The target is the phosphatidylglycerol/phosphatidylinositol transfer protein from Rhizophagus.

Target sequence: MTDASQLSQCSGNYPDPVIVTIIPDPPVFGQNIQFIVSLVPYITVEVGAFVDIQVNKPDMIIPFSVQQDICNDNYVNCPIPASNQQYHYTSPTYFLNGTESFTTYVKARLVNPDNTILSCVEGIFTILGGN

Starting nanobody, numbered sequentially like the target rather than by an antibody scheme: QVQLVESGGGLVQAGGSLRLSCAASRRISSFHIMAWFRQAPGKEREFVAKILVELNAATYGDSVKGRFTISRDKGKNTVYLQMDSLKPEDTAVYYCAATTSNWDRSEAEYFDYWGQGTQVTVSS

Here is the predicted structure of the unmutated complex.
Amino acid sequence: MTDASQLSQCSGNYPDPVIVTIIPDPPVFGQNIQFIVSLVPYITVEVGAFVDIQVNKPDMIIPFSVQQDICNDNYVNCPIPASNQQYHYTSPTYFLNGTESFTTYVKARLVNPDNTILSCVEGIFTILGGN
Amino acid sequence: QVQLVESGGGLVQAGGSLRLSCAASRRISSFHIMAWFRQAPGKEREFVAKILVELNAATYGDSVKGRFTISRDKGKNTVYLQMDSLKPEDTAVYYCAATTSNWDRSEAEYFDYWGQGTQVTVSS
Repeated sequence: MTDASQLSQCSGNYPDPVIVTIIPDPPVFGQNIQFIVSLVPYITVEVGAFVDIQVNKPDMIIPFSVQQDICNDNYVNCPIPASNQQYHYTSPTYFLNGTESFTTYVKARLVNPDNTILSCVEGIFTILGGN
Repeated sequence: QVQLVESGGGLVQAGGSLRLSCAASRRISSFHIMAWFRQAPGKEREFVAKILVELNAATYGDSVKGRFTISRDKGKNTVYLQMDSLKPEDTAVYYCAATTSNWDRSEAEYFDYWGQGTQVTVSS
């Protein structure tokens, strides 16, 4: 039995709560994965919003980061107006190109174009070796 | 300066396979994203595939999903595009591209480094 990815809310105050589900969980190399995101946008998600993903690998001293636009014709129609209702969206499909199991610590933040951090999740992200 | 050199293009019958290579003059770990684009005559350059280097995670254009595979080789500073089930519509010049930007984007203008291209021709 292998460990599932465990993403939970970051410590601190963030106005827009978010739940992130990965499919499959745990992700496996050689398979497609997607993220399903459930967000309550108490503060509007503006045009130009993006996700900042910080990744810490055990064998790296310095983490790396990736930024992803979420507001485009194929993902999310921004703005997501402020609301107390859940808003759901699905990431693109990613294909994982590895062979050996790999575990990392991830912090993902939803950021408005004015640099307001709307949401934050973090935790262990394990990708299982494929066959 | 960074140099990207594609190879492996050629003529192949529909249903066949080709494997393209892109040799980089630097370690591919110095880039965040490497990608393949293609351009058919009279058409705009089209996104084919990209790989987020540190995560070894790939995404694909809709027209090639399930048929093409992008991969990398840490030891050889090389990125590959395996093209299976080729169709005449895949005929194009294929370009390798790279960026050191942290932005995960698929539009050609966001890539800083480009190869010269390799021709792929798929006959019916």

Every structure and verdict here comes from computational prediction of the interface, not from measurement of binding.

## Candidate 1: T59L

T59L, in the binder's CDR2, is predicted to be advantageous. Threonine and leucine both rest against target Tyr94, but with leucine present, binder Leu52 and Ala57 also close in on that tyrosine, and binder Asp104 forms a hydrogen bond to it. The longer, nonpolar side chain probably helps complete a hydrophobic cradle for the ring. This candidate becomes the running best.

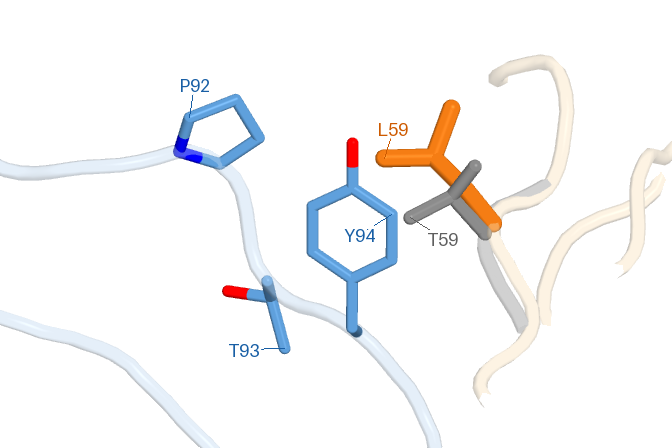
T59L beside target Pro92, Thr93 and Tyr94, with the old side chain in gray, the new one in orange and target residues in blue. Each close-up shows one of several predicted models, with close polar atoms joined by dashes; a bond that most other predictions lack is treated as absent in the text.

## Candidate 2: L59I

At the same position, L59I is predicted to be severely damaging. Isoleucine still meets target Tyr94, and binder Asn102 gains a hydrogen bond to the backbone of target Ser65, but binder Leu52, Ala57 and Asp104 all lose touch with the tyrosine. Like threonine, isoleucine branches at its beta carbon, which suggests that shape matters here beyond hydrophobicity. Leu59 stays.

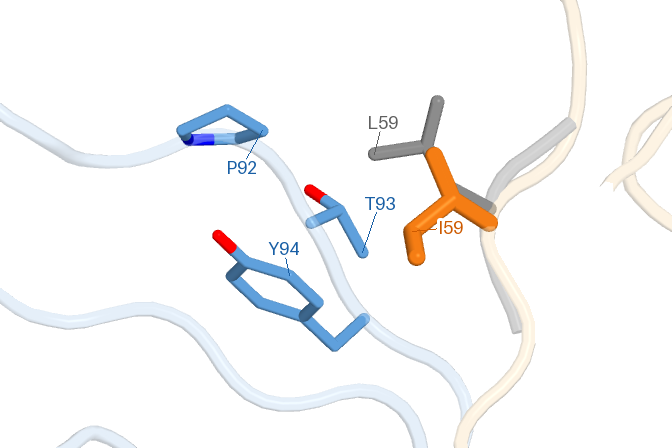
L59I with target Pro92, Thr93 and Tyr94.

## Candidate 3: D104S

The CDR3 substitution D104S is predicted to be highly damaging. Aspartate pairs its backbone with target Gln67 and hydrogen-bonds to target Gln68 and Tyr94. Serine holds both glutamines but not the tyrosine, from which binder Leu52 and Ala57 also withdraw. New contacts elsewhere, including a salt bridge from binder Lys50 to target Asp73, do not compensate. Serine may be too short to link the two parts of the site.

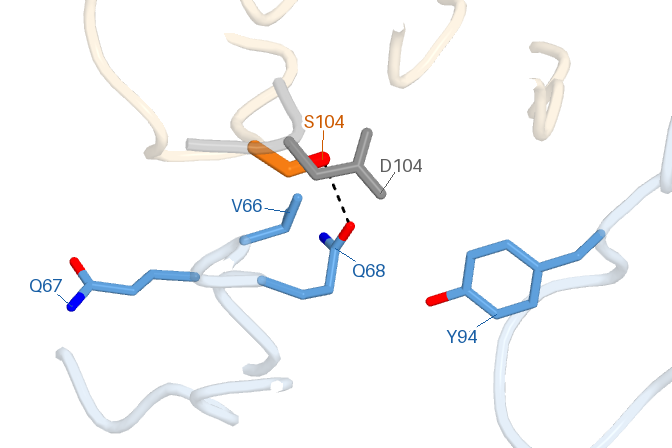
D104S among target Val66, Gln67, Gln68 and Tyr94.

## Candidate 4: D104E

D104E is also predicted to be severely damaging. Glutamate preserves the charge and the hydrogen bonds to target Gln67, Gln68 and Tyr94, and even adds packing against the tyrosine, so the contacts do not explain the loss. Its extra methylene might make the same bonds harder to form without strain. The running best keeps Asp104.

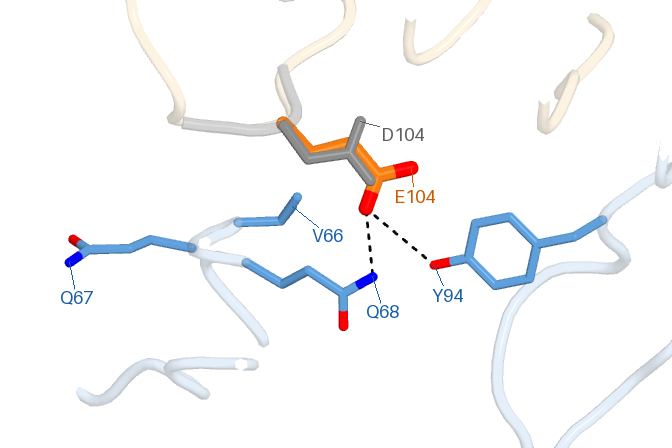
D104E with target Val66, Gln67, Gln68 and Tyr94.

## Candidate 5: L52V/E54R/A57V

Together, the CDR2 substitutions L52V/E54R/A57V are predicted to be highly damaging. Binder residue 52 moves its contact from target Tyr94 to Phe64. Arg54 lies against Phe64, as glutamate did, and adds a hydrogen bond to the backbone of target Ile62. Val57 remains on Tyr94, but binder Asp104 loses its bond to that residue. A disturbed tyrosine cradle is a plausible cause, though no single substitution can be blamed. None is kept.

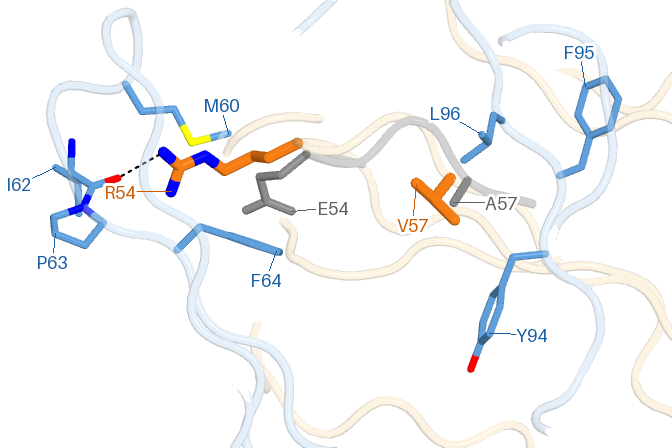
A57V and E54R near target Ile62, Phe64 and Tyr94.

## Candidate 6: L55R

For L55R, in CDR2, the effect is predicted to be severely damaging. Leucine sits against target Val55 and Phe64, a nonpolar surface that would offer little compensation for stripping water from a charged group. The arginine variant cannot be placed reliably on the target, so its contacts are unknown and this explanation is an inference from the leucine's surroundings. Leu55 is retained.

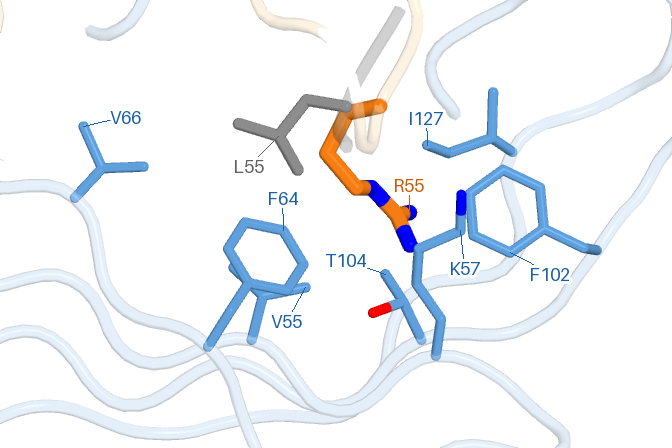
L55R, laid onto the earlier design's pose, among target Val55, Lys57, Phe64 and Phe102.

## Candidate 7: D104H

D104H is predicted to be highly damaging, and the modelled complex is too uncertain to interpret. Histidine puts a bulky, largely neutral ring where aspartate bonded to target Gln68 and Tyr94. Taken with serine and glutamate, it suggests that this position needs both the length and the chemistry of aspartate, which remains in the running best.

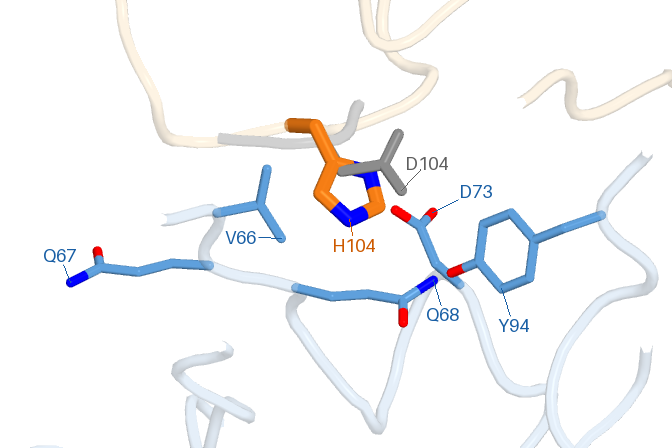
D104H near target Gln67, Gln68, Asp73 and Tyr94.

## Candidate 8: A58G

Removing a CDR2 methyl group through A58G is predicted to be damaging. The backbone hydrogen bond to target Phe95 survives, but binder Leu52 and Asp104 lose their contacts with the adjacent Tyr94. Glycine allows more backbone freedom, and may loosen the segment that organizes the binder around the tyrosine. Alanine stays.

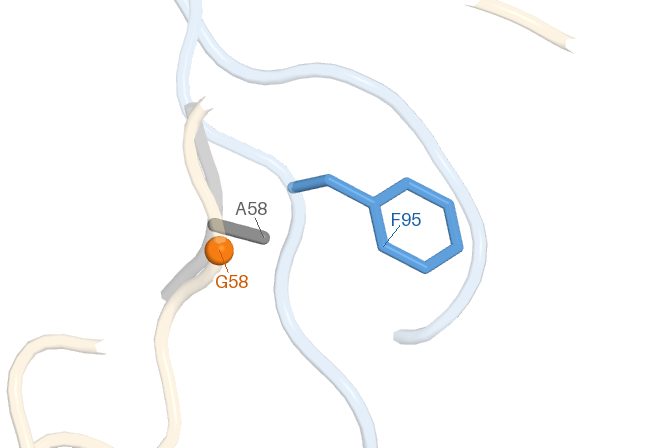
A58G opposite target Phe95.

## Candidate 9: L52Y

L52Y is predicted to be damaging. The larger side chain keeps leucine's contact with target Tyr94 and extends to Phe64. However, binder Ala57 leaves Tyr94, and the hydrogen bonds from the backbone of binder Ile70 to target Asn97 and from binder Asn102 to target Ser65 disappear. The ring may gain its contact by displacing its neighbors. Leu52 is kept.

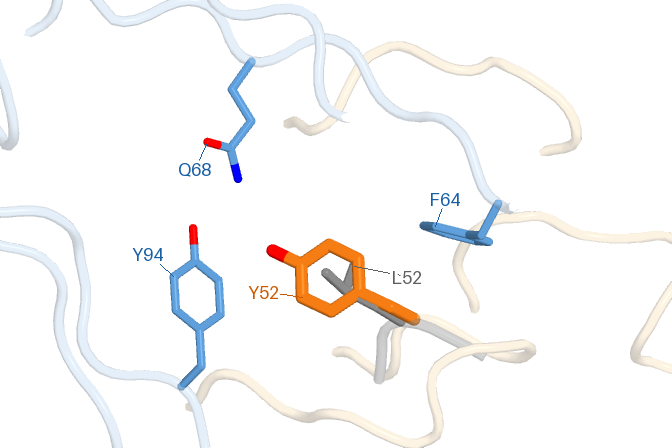
L52Y with target Phe64, Gln68 and Tyr94.

## Candidate 10: L59Y

L59Y is predicted to be tolerated, with essentially no change. Tyrosine takes over leucine's contact with target Tyr94 and leaves the surrounding interactions intact. Neither residue is beta-branched, whereas the less favorable threonine and isoleucine both are, so branching close to the backbone seems to matter more than overall size. With nothing gained, Leu59 remains.

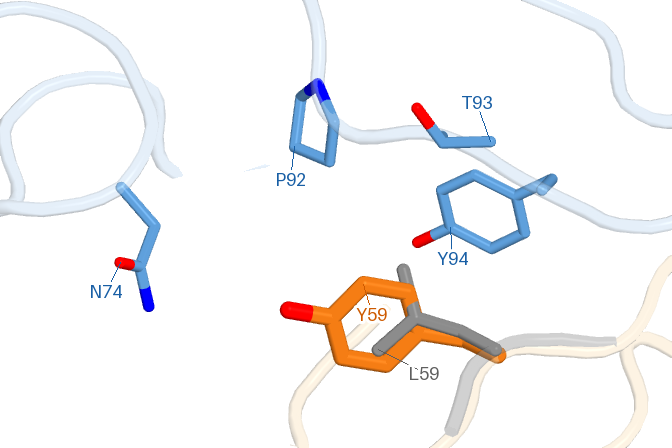
L59Y alongside target Asn74, Pro92, Thr93 and Tyr94.

## Candidate 11: A58G/L59T/W103F

The combination A58G/L59T/W103F is predicted to be severely damaging. Gly58 and Thr59 keep their contacts with target Phe95 and Tyr94, but binder Leu52, Ala57 and Asp104 all disengage from the tyrosine. In CDR3, Phe103 still touches target Gln67 and Asp69, yet lacks tryptophan's contact with Phe50 and its hydrogen bond to Gln67. Glycine at 58 and threonine at 59 were each already unfavorable, so the phenylalanine's share is unclear. The running best is unchanged.

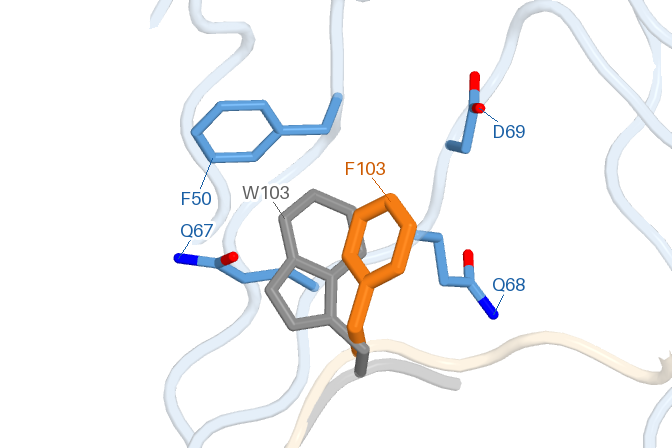
W103F with target Phe50, Gln67, Gln68 and Asp69.

## Candidate 12: W103T

On its own, W103T is predicted to be highly damaging. Tryptophan spreads across target Phe50, Gln67 and Asp69, whereas threonine only grazes Gln67. Binder Leu52 and Asp104 also lose hold of target Tyr94. A short side chain apparently gives up this patch without offering another interaction in return, and Trp103 stays.

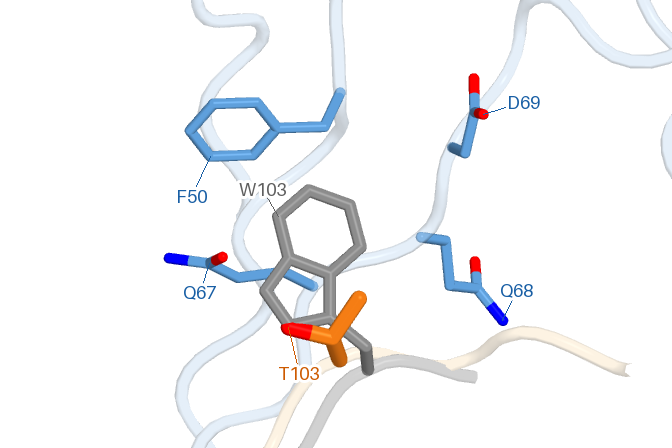
W103T facing target Phe50, Gln67, Gln68 and Asp69.

## Candidate 13: N56L

N56L, in CDR2, is predicted to be advantageous. Asparagine lay against target Asn97 and bonded to its backbone through both side chain and main chain. Leucine keeps the main-chain bond and instead contacts target Phe29 and Gly98. Covering this loop surface may be worth more than a side-chain hydrogen bond that must compete with water. The new running best carries Leu56 and Leu59.

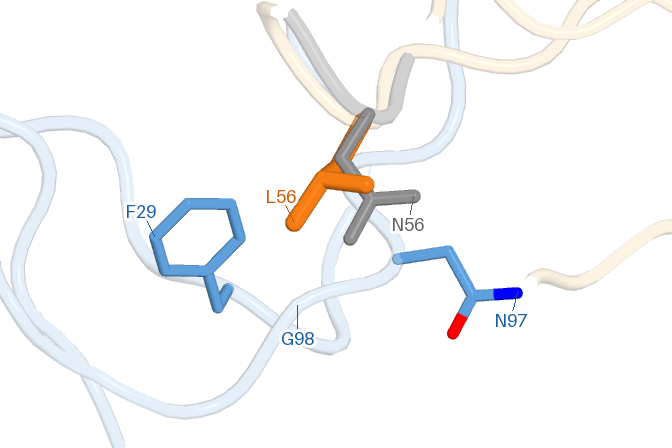
N56L among target Phe29, Asn97 and Gly98.

## Candidate 14: L56V

Shortening that side chain with L56V is predicted to be damaging. Valine preserves the backbone bond to target Asn97 and touches Asn97 and Gly98, but no longer reaches Phe29. Being nonpolar is evidently insufficient, and the smaller, beta-branched residue probably covers the loop less well. Leucine is retained.

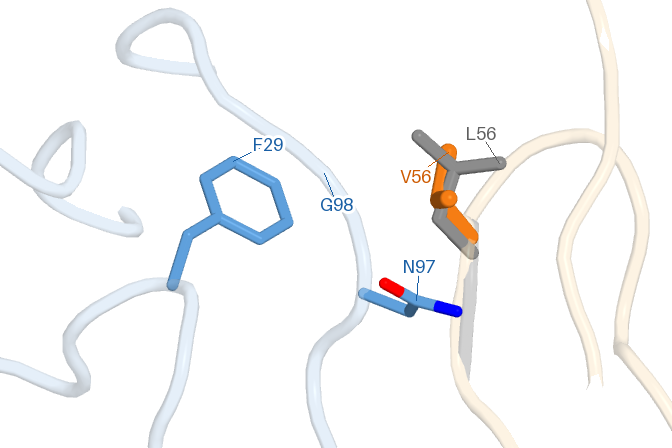
L56V with target Phe29, Asn97 and Gly98.

## Candidate 15: H32N

The CDR1 substitution H32N is predicted to be tolerated, leaving the design about level. Asparagine contacts target Phe64 as histidine did, and binder Asn102 loses its hydrogen bond to target Ser65 at no apparent net cost. Position 32 does not seem to require a ring, but the running best keeps His32.

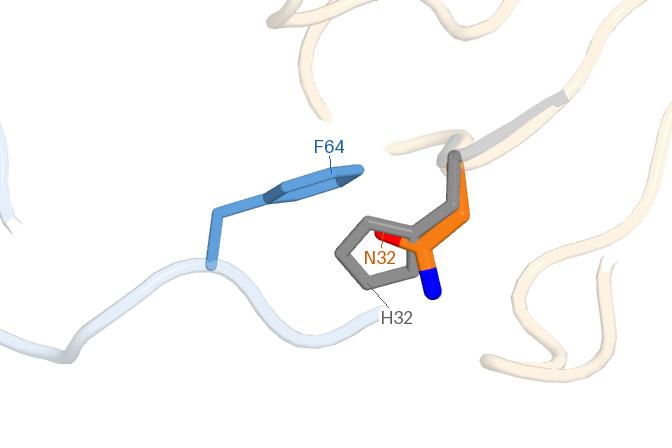
H32N next to target Phe64.

## Candidate 16: L56H

L56H is predicted to be tolerated, neither helping nor hurting appreciably. Histidine maintains the backbone bond to target Asn97 and the contact with Gly98, while the Phe29 contact and the hydrogen bond from binder Trp103 to target Gln67 lapse. Reaching Phe29 is therefore not essential, and sufficient bulk over Gly98 may better explain the preferences at this position. Leu56 remains.

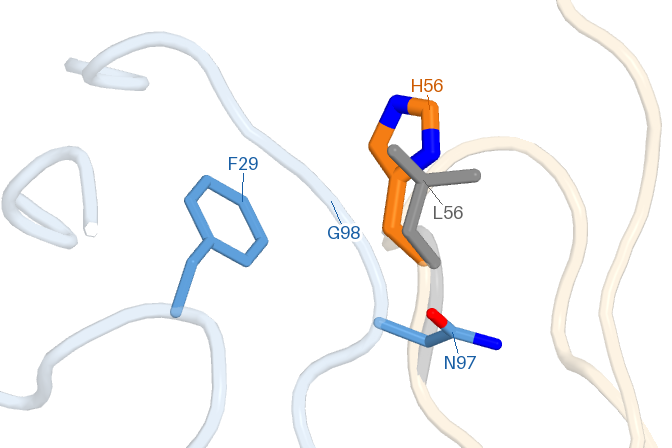
L56H near target Phe29, Asn97 and Gly98.

## Candidate 17: E54R/L56Y/W103R

E54R/L56Y/W103R is predicted to be advantageous. Arg54 continues to lie against target Phe64. Tyr56 retains the backbone bond to target Asn97 and covers Asn97 and Gly98, without leucine's Phe29 contact. Arg103 exchanges tryptophan's broad contacts for a salt bridge with target Asp69, the sort of compensation threonine could not supply. None of these substitutions is tested alone, and E54R also belonged to an unfavorable combination, so the gain can be assigned only to the set. All three are carried forward.

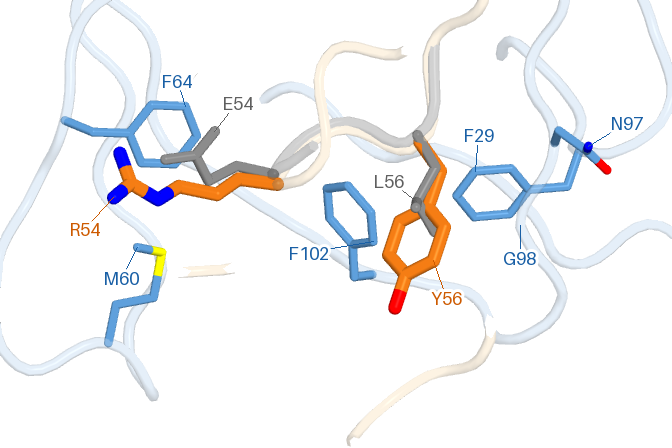
L56Y and E54R with target Phe29, Phe64, Asn97 and Gly98.

## The resulting design

Candidate 17 is the best overall. It differs from the starting nanobody by E54R/N56Y/T59L/W103R, is predicted to be far better, and has a confidently modelled interface.

Final sequence: QVQLVESGGGLVQAGGSLRLSCAASRRISSFHIMAWFRQAPGKEREFVAKILVRLYAALYGDSVKGRFTISRDKGKNTVYLQMDSLKPEDTAVYYCAATTSNRDRSEAEYFDYWGQGTQVTVSS

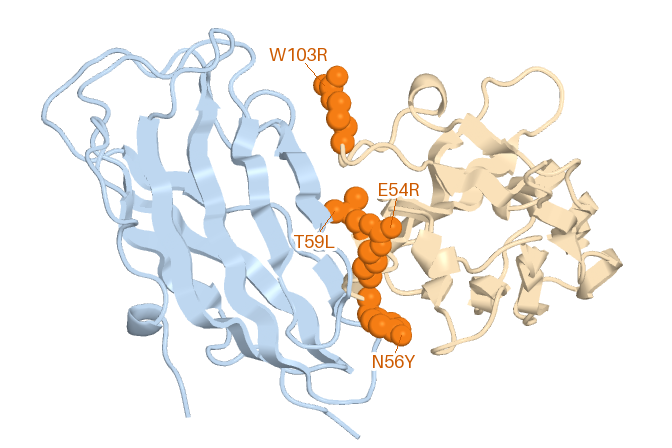
The whole final complex, with the target in pale blue, the binder in pale orange and the side chains that differ from the start as orange spheres.

## What the target favors

The predictions favor a binder that encloses target Tyr94, using Leu52, Ala57 and Leu59 for nonpolar contact and Asp104 for a hydrogen bond. Position 59 accepts leucine or tyrosine, while aspartate is preferred at 104 over every alternative tried. Nearby, binder Leu55 supplies a hydrophobic side chain for target Phe64 and Phe102.

Backbone hydrogen bonds align both loops: binder residues 56 and 58 pair with target Asn97 and Phe95, and binder Asn102 and Asp104 with target Gln67. Position 56 does best with a sizeable side chain over target Gly98: leucine, histidine or, in the final combination, tyrosine. Position 103 appears to need either tryptophan's broad surface or, in that same combination, an arginine that joins binder Arg105 at target Asp69. Framework Lys74 adds a salt bridge to target Glu100, although its contribution is untested.

The predictions disfavor beta-branched residues at binder positions 56 and 59, glycine at 58, tyrosine at 52, arginine at 55 and a short side chain at 103. Even conservative substitutions, such as leucine to isoleucine or aspartate to glutamate, can be costly around target Tyr94.